Designing a nanobody against Hsp70-Hsp90 organizing protein 1

The target was Hsp70-Hsp90 organizing protein 1, a co-chaperone from the grass family, and its sequence here may cover just one domain. The site consisted of two helical stretches and the loop between them.

Target sequence: MPHYSNRSFCHLKIGAARDALVDANACISLQPDWPKAYYRKGAALMSLKEYKEARNAFMEGLKLDPSNLDIQNAYGEAEEAMIKNHSTGQSVEPLE

Starting nanobody: QVQLVETGGGLVQTGGSLRLSCKASGRTYTINLMGWFRQAPGKERDFVAKISTVIDITTYADSVKGRFTISRDNASNMVYLLMNNLKPEDTAVYYCAAGKIWTPDSTRVSDYKYWGQGTQVTVSS

Structure prediction before any mutation:
Amino acid sequence: MPHYSNRSFCHLKIGAARDALVDANACISLQPDWPKAYYRKGAALMSLKEYKEARNAFMEGLKLDPSNLDIQNAYGEAEEAMIKNHSTGQSVEPLE
Amino acid sequence: QVQLVETGGGLVQTGGSLRLSCKASGRTYTINLMGWFRQAPGKERDFVAKISTVIDITTYADSVKGRFTISRDNASNMVYLLMNNLKPEDTAVYYCAAGKIWTPDSTRVSDYKYWGQGTQVTVSS
């Protein structure tokens, strides 16, 4: 099931962030209880500068894996980015 | 650069209740862990309770389970400790503390980077 995490996301790059977001959403649709999929979604959203949405994705990952250090750090980075950039979160159709 | 300020300490009779408050300010986005410790005269600083600041998971020391409740305010950087059925052995200076990483085992002083000044709680017989 979560083979998307091991292969399709190992090359998250600038310019590929939209594709990474699509793949993460597909993983979530197939297995909504998998914390890494939410981490990957948040990371893709951070690259797209969708900081509020990234924070929300990381929070979902933490609900599933509360002690995950990577997700906790990423959550804090998203919050910092929201404060420093005043992310509007007003995108017409925010991705999940 | 997080500052913590406790309020709510005082003198109370055995069986009584108090609520401690802790306001966090500064770079609070860098912390995922808040908690309460207490230090009685001549003793080490002991863990009381902790909470994840993201998902509200709580943990308590065995000596306070069922009597104390840690909670957060949704709209603020406030953490509370409601202390019911207080006993003389609860007498201590109570400290609010904060750390970067929450884990199930983050109950040690070394897990917390930021500390408040402490507030005295005295439980009389």
């Amino acid at each position: 099931m979560p083979h998307y995490s091991n292969r399709s996301f190992c090359h998250l790059k600038i310019g590929a962030a939209r594709d990474a977001l699509v793949d993460a959403n597909a993983c979530i649709s197939l297995q909504p209880d998998w914390p890494k999929a939410y981490y990957r979604k948040g990371a893709a959203l951070m690259s797209l500068k969708e900081y509020k949405e990234a924070r929300n994705a990381f929070m979902e990952g933490l609900k599933l894996d509360p002690s995950n250090l990577d997700i906790q750090n990423a959550y804090g980075e998203a919050e910092e980015a929201m404060i420093k950039n005043h992310s509007t979160g007003q995108s017409v159709e925010p991705l999940e | 650069q997080v500052q913590l300020v406790e309020t709510g300490g005082g003198l109370v009779q055995t069986g009584g209740s108090l609520r401690l408050s802790c306001k966090a300010s500064g770079r609070t986005y860098t912390i995922n862990l808040m908690g309460w410790f207490r230090q009685a005269p001549g003793k080490e600083r002991d863990f009381v309770a902790k909470i994840s600041t993201v998902i509200d998971i709580t943990t308590y020391a065995d000596s306070v389970k069922g009597r104390f409740t840690i909670s957060r305010d949704n709209a603020s950087n406030m953490v509370y400790l409601l202390m019911n059925n207080l006993k003389p052995e609860d007498t201590a200076v109570y400290y609010c503390a904060a750390g970067k990483i929450w884990t199930p085992d983050s109950t040690r002083v070394s897990d917390y980077k930021y500390w408040g000044q402490g507030t005295q709680v005295t439980v009389s017989s």

All structures and outcomes below were computed, and none was measured. Residues are numbered sequentially along each chain, without an antibody numbering scheme.

The site ran from target M59, L62 and K63, through loop residues P66 and S67, to a helical face spanning L69 to K84. The nanobody met it with all three binding loops, CDR1 to CDR3. Each mutant was made from, and compared with, the best design so far, called the reference.

The first mutant changed K to R at position 100 in CDR3, where lysine grazed target Q72 and N73. It ranked far lower and was dropped. No reliable binding pose emerged, which such marginal contacts did not explain.

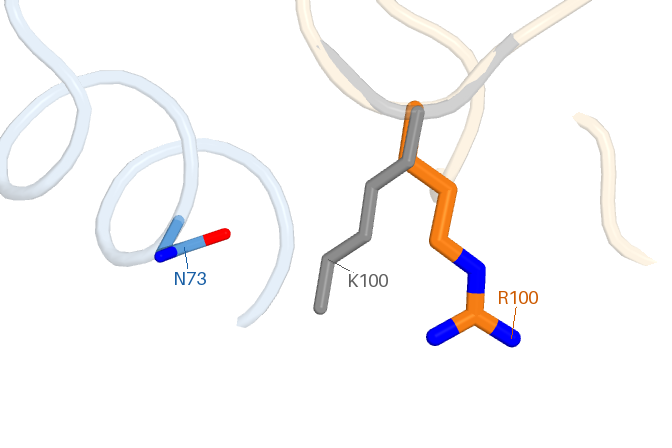
K to R at position 100, overlaid on the reference pose near target N73, with the old side chain gray, the new one orange and the target blue. Here and below, any dashes link polar atoms that lie close in one sampled model; the description keeps to bonds found in a majority of the models.

Next came N to S at position 32, V to R at position 54 and I to F at position 101, one in each CDR. N32 had touched target Q72, V54 had rested on target M59, L62 and Y75, and I101 on target L69 and Q72. The mutant ranked far lower and could not be placed confidently. A charged arginine plausibly suited the hydrophobic patch poorly, but its effect was not isolated.

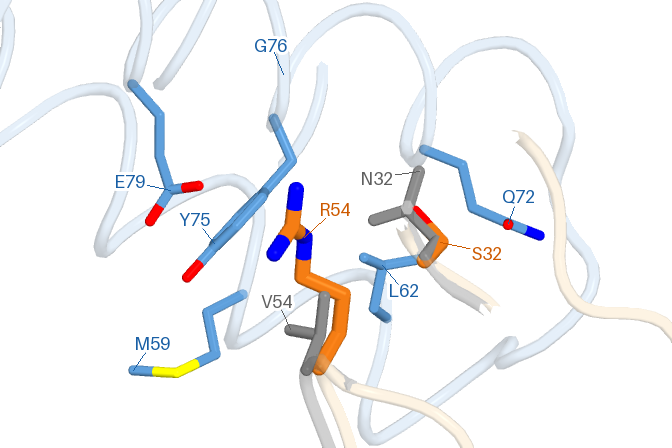
V to R at position 54 and N to S at position 32, overlaid near target M59, L62, Q72 and Y75.

Another mutant combined Y to A at position 29, I to T at position 101 and T to V at position 103. Y29 in CDR1 had lain against target E79, E80 and I83, I101 against target L69 and Q72, and T103 had brushed target S67. This too ranked far below the starting design. Its pose was uncertain, perhaps because the smaller residues at 29 and 101 offered less packing surface.

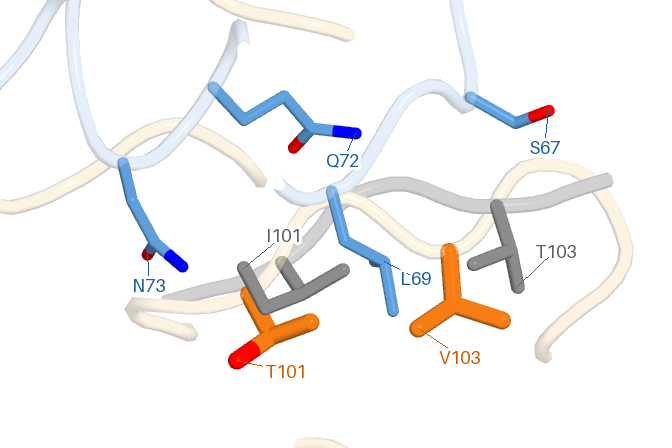
I to T at position 101 and T to V at position 103, overlaid near target S67, L69 and Q72.

Changing I to Q at position 101 replaced the isoleucine on target L69 and Q72. The change was expected to enhance affinity and entered the reference. Glutamine kept only the L69 contact, so added packing was not the explanation. Its amide may have suited the polar surroundings of target Q72 and N73.

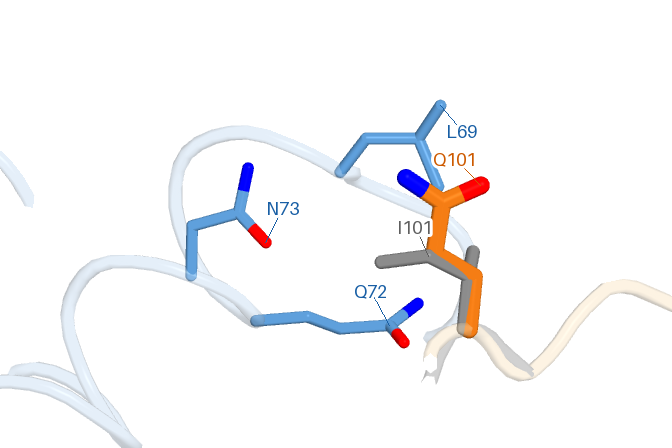
I to Q at position 101, with target L69, Q72 and N73.

In CDR2, I to M at position 57 altered a residue resting on target P66. The mutant ranked lower, so isoleucine stayed. Methionine reached the same proline, and its more flexible chain may have cost more to hold still.

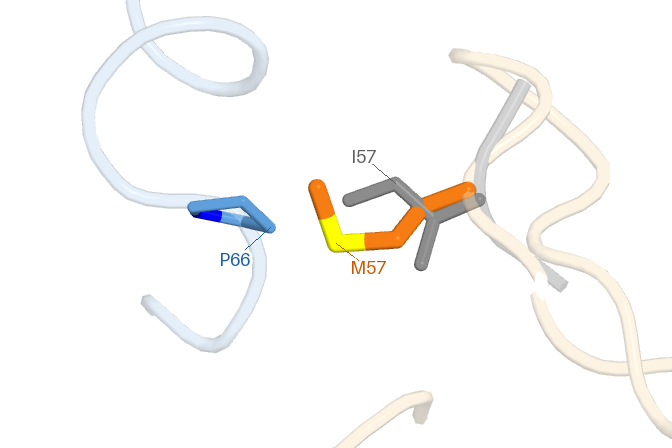
I to M at position 57, with target P66.

Also in CDR2, S to H at position 52 replaced a serine with no steady target contact. Predicted affinity rose sharply, and this became the reference. Histidine lay against target P66 and hydrogen-bonded to its backbone, although binder Y29 lost contact with target E79. The ring probably spanned a gap too wide for serine, bringing a donor to the proline's carbonyl oxygen.

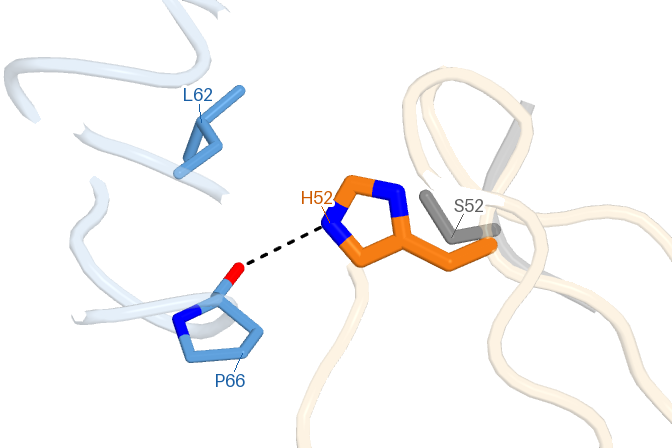
S to H at position 52, with target L62 and P66.

K to R at position 100 was then tried on this reference, where lysine still skimmed target Q72 and N73. The ranking held about level, and lysine stayed. Arginine only brushed target L69, Q72 and N73. Elsewhere, binder Y29 gained a hydrogen bond to target E80, and binder Q101 and T103 engaged target S67, without net benefit. The contrast with the first mutant suggested that a change's effect depended on the surrounding sequence.

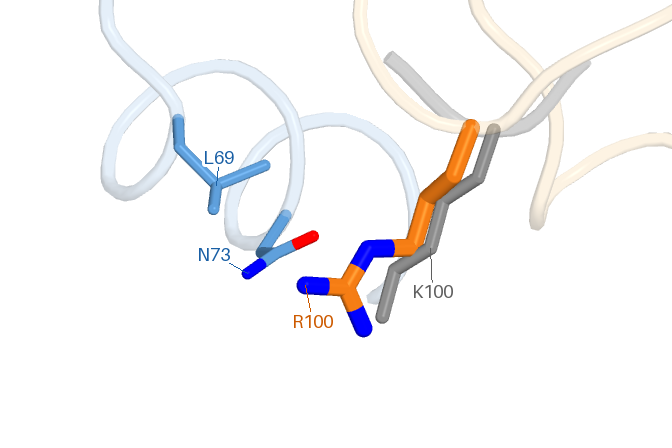
K to R at position 100, with target L69 and N73.

V to L at position 54 lengthened the side chain seated on target M59, L62 and Y75. This was expected to reduce affinity greatly and was not kept. Leucine retained only Y75, and a new hydrogen bond from binder Q101 to target N73 did not compensate. The patch apparently favored valine's compact shape, beyond hydrophobicity alone.

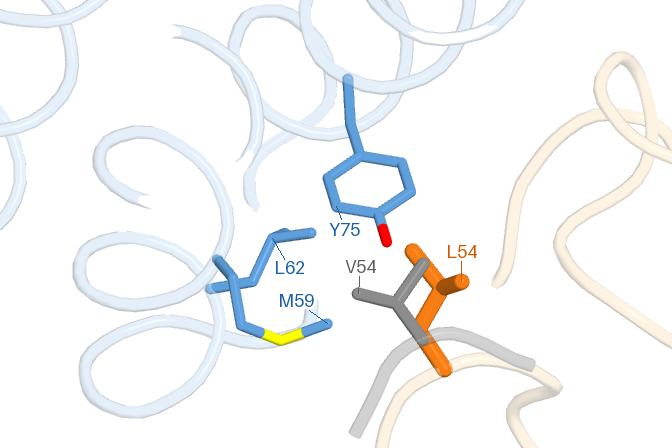
V to L at position 54, with target M59, L62 and Y75.

H to N at position 52 exchanged the ring that touched and hydrogen-bonded to target P66 for an amide. The mutant ranked far lower. Asparagine scarcely reached P66, though binder T103 settled onto target S67. Asparagine can donate hydrogen bonds, but like serine it was probably too short here.

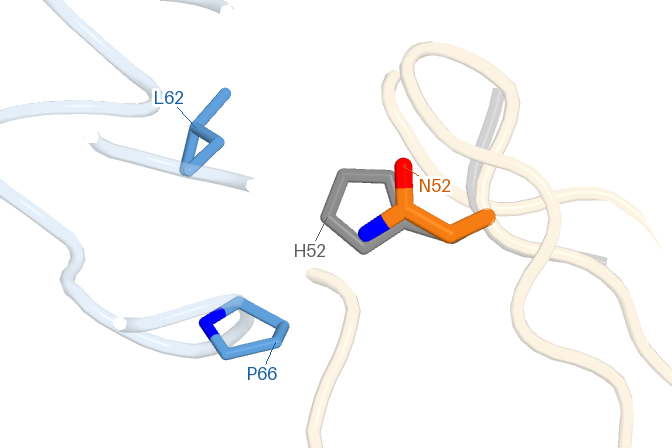
H to N at position 52, with target L62 and P66.

The next mutant joined I to L at position 55, K to R at position 100 and Q to Y at position 101. I55 in CDR2 had covered target L62, K63 and P66, K100 had grazed target Q72 and N73, and Q101 had touched target L69. It ranked higher, and all three changes were carried forward.

Leucine kept isoleucine's partners, tyrosine spread across target L69, Q72 and N73, and both R100 and Y101 hydrogen-bonded to that N73. Binder T103 gained target S67, while binder Y29 lost target I83. The closer fit around N73 was a plausible cause, though no single change could be credited.

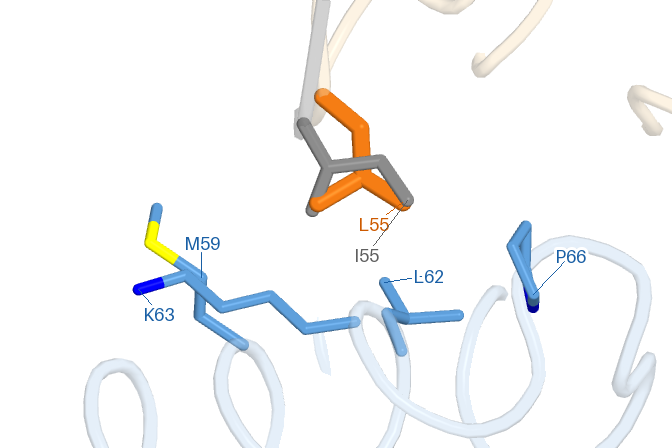
I to L at position 55, with target L62, K63 and P66.

Y to N at position 29, L to E at position 55 and I to L at position 57 followed. Y29 had touched target E80, L55 target L62, K63 and P66, and I57 that same proline. The mutant fell far below the reference, with no dependable pose. Placing a carboxylate on a largely nonpolar surface may have contributed, as may either other change.

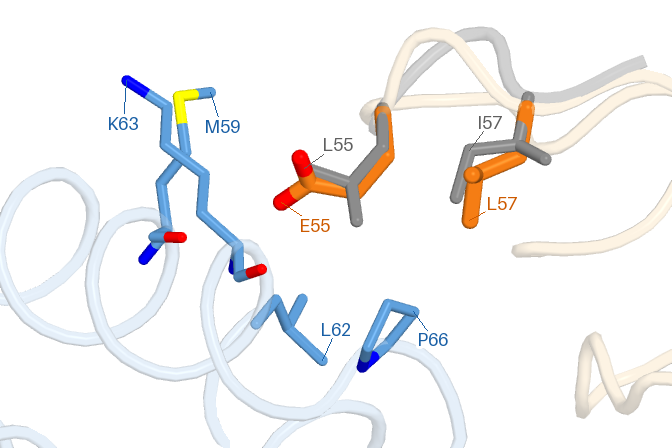
L to E at position 55 and I to L at position 57, overlaid near target L62, K63 and P66.

Y to W at position 29 enlarged the ring lying on target E80. Predicted affinity was essentially unchanged, and tyrosine stayed. Tryptophan reached target G76 and I83 as well as E80, so broader contact did not by itself raise the ranking.

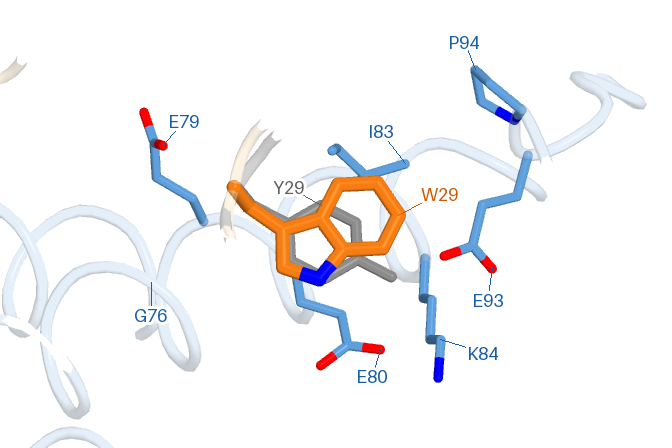
Y to W at position 29, with target G76, E80 and I83.

Another combination was Y to R at position 29, N to D at position 32 and Y to H at position 101. Y29 had met target E80, N32 target Q72, and Y101 target L69, Q72 and N73. It ranked far lower and yielded no trustworthy pose. Losing both tyrosines or adding charges could have been responsible, even though arginine might seem a natural partner for E80.

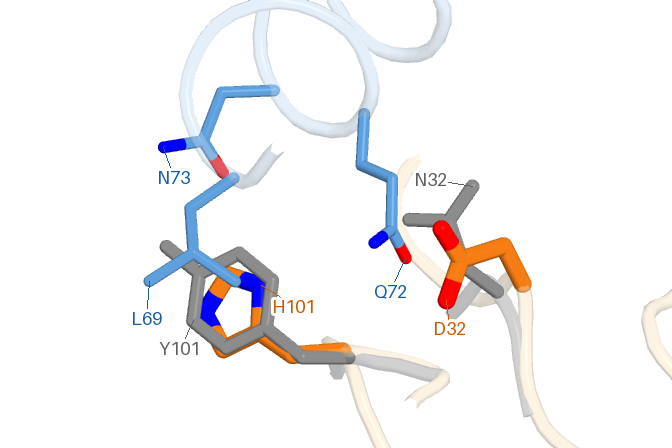
Y to H at position 101 and N to D at position 32, overlaid near target L69, Q72 and N73.

Y to M at position 29, N to R at position 32 and R to T at position 100 replaced the partners of target E80, Q72 and N73, respectively. Together they were expected to reduce affinity greatly. The modelled complex was too uncertain to show which change mattered.

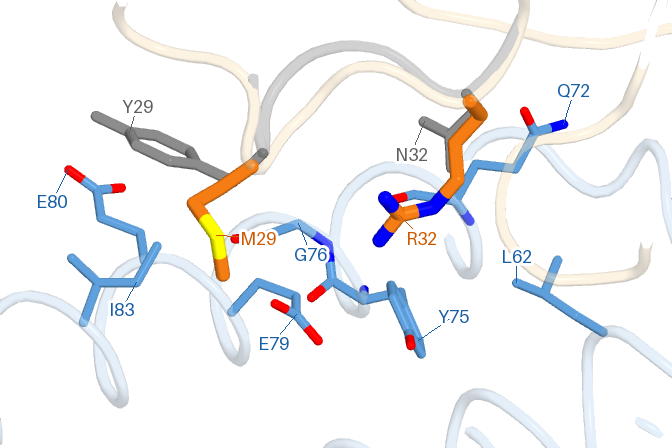
Y to M at position 29 and N to R at position 32, overlaid near target Q72, Y75, E79 and E80.

L to I at position 55 reversed an earlier change, where leucine lay on target L62, K63 and P66. The mutant ranked about the same, and leucine stayed. Isoleucine made the same contacts, though binder T103 slipped off target S67. The earlier three-change gain therefore probably came from CDR3, through Y101 alone or together with R100.

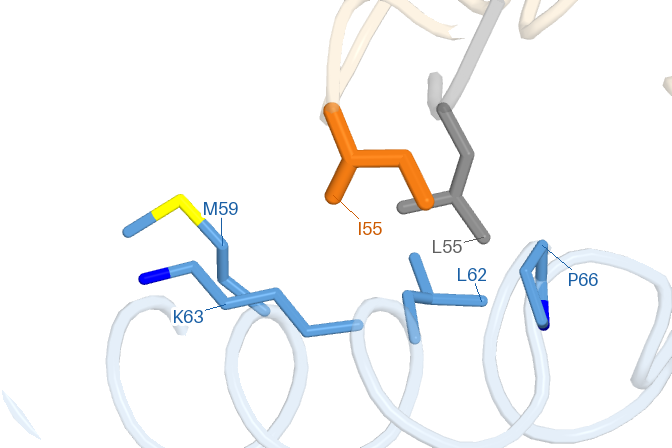
L to I at position 55, with target L62, K63 and P66.

H to N at position 52 was repeated on the current reference, where histidine still held target P66. It ranked lower, though less steeply than before. Asparagine again lost the backbone hydrogen bond and most of the packing, supporting the idea that reach mattered.

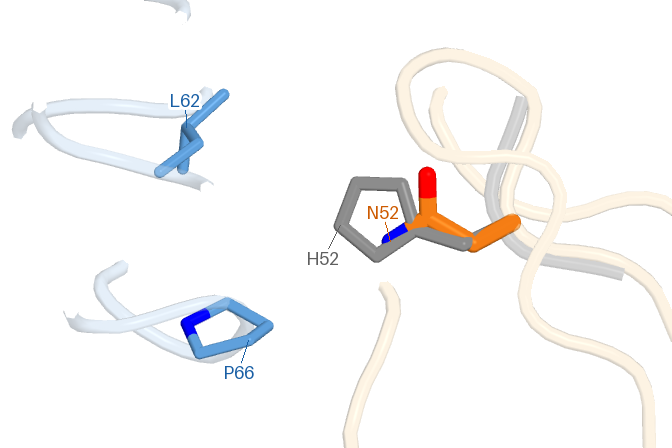
H to N at position 52, beside target L62 and P66.

L to F at position 55 put an aromatic ring where leucine met target L62, K63 and P66. Expected affinity dropped steeply, and the change was discarded. Phenylalanine kept L62 and K63 but traded P66 for target M59, while binder Y29 regained target I83. The ring was probably too bulky to sit as leucine and isoleucine did.

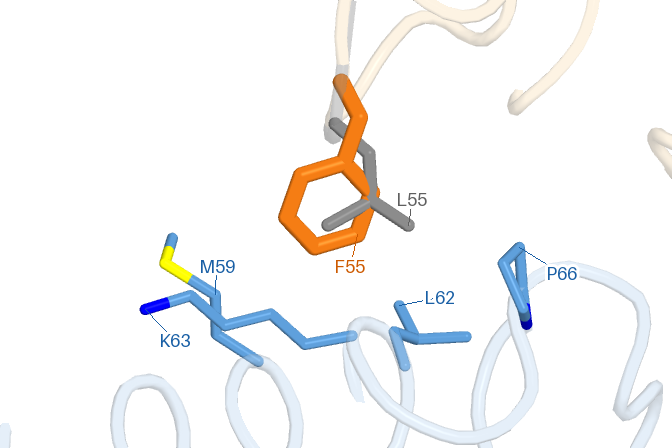
L to F at position 55, with target M59, L62, K63 and P66.

The best design overall carried S to H at position 52, I to L at position 55, K to R at position 100 and I to Y at position 101, by way of glutamine. It ranked far higher than the start, and its interface was predicted with confidence.

Final nanobody: QVQLVETGGGLVQTGGSLRLSCKASGRTYTINLMGWFRQAPGKERDFVAKIHTVLDITTYADSVKGRFTISRDNASNMVYLLMNNLKPEDTAVYYCAAGRYWTPDSTRVSDYKYWGQGTQVTVSS

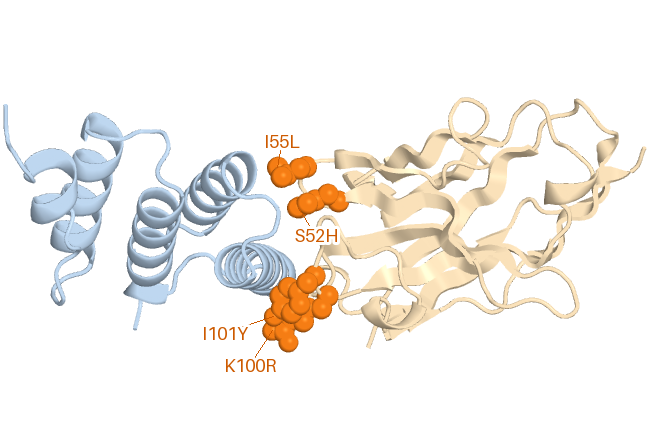
The final complex, with the target pale blue, the nanobody pale orange and side chains that differ from the start as orange spheres.

Against this target, the predictions favored a firm hold on the P66 loop. Binder H52 supplied packing and a backbone hydrogen bond there, alongside I57 and the never-varied W102. The neighboring hydrophobic surface preferred compact valine at binder position 54 and leucine or isoleucine at 55. Target L69, Q72 and N73 were best served by binder Y101 with R100, combining aromatic packing with hydrogen bonds, while binder position 29 accepted tyrosine or tryptophan against target E80.

The predictions disfavored short side chains at binder position 52, leucine at 54, phenylalanine at 55 and methionine at 57. Charges at 54 or 55, loss of the ring at 29 and replacement of N32 also accompanied large predicted losses, but only in combinations, so those warnings were less certain.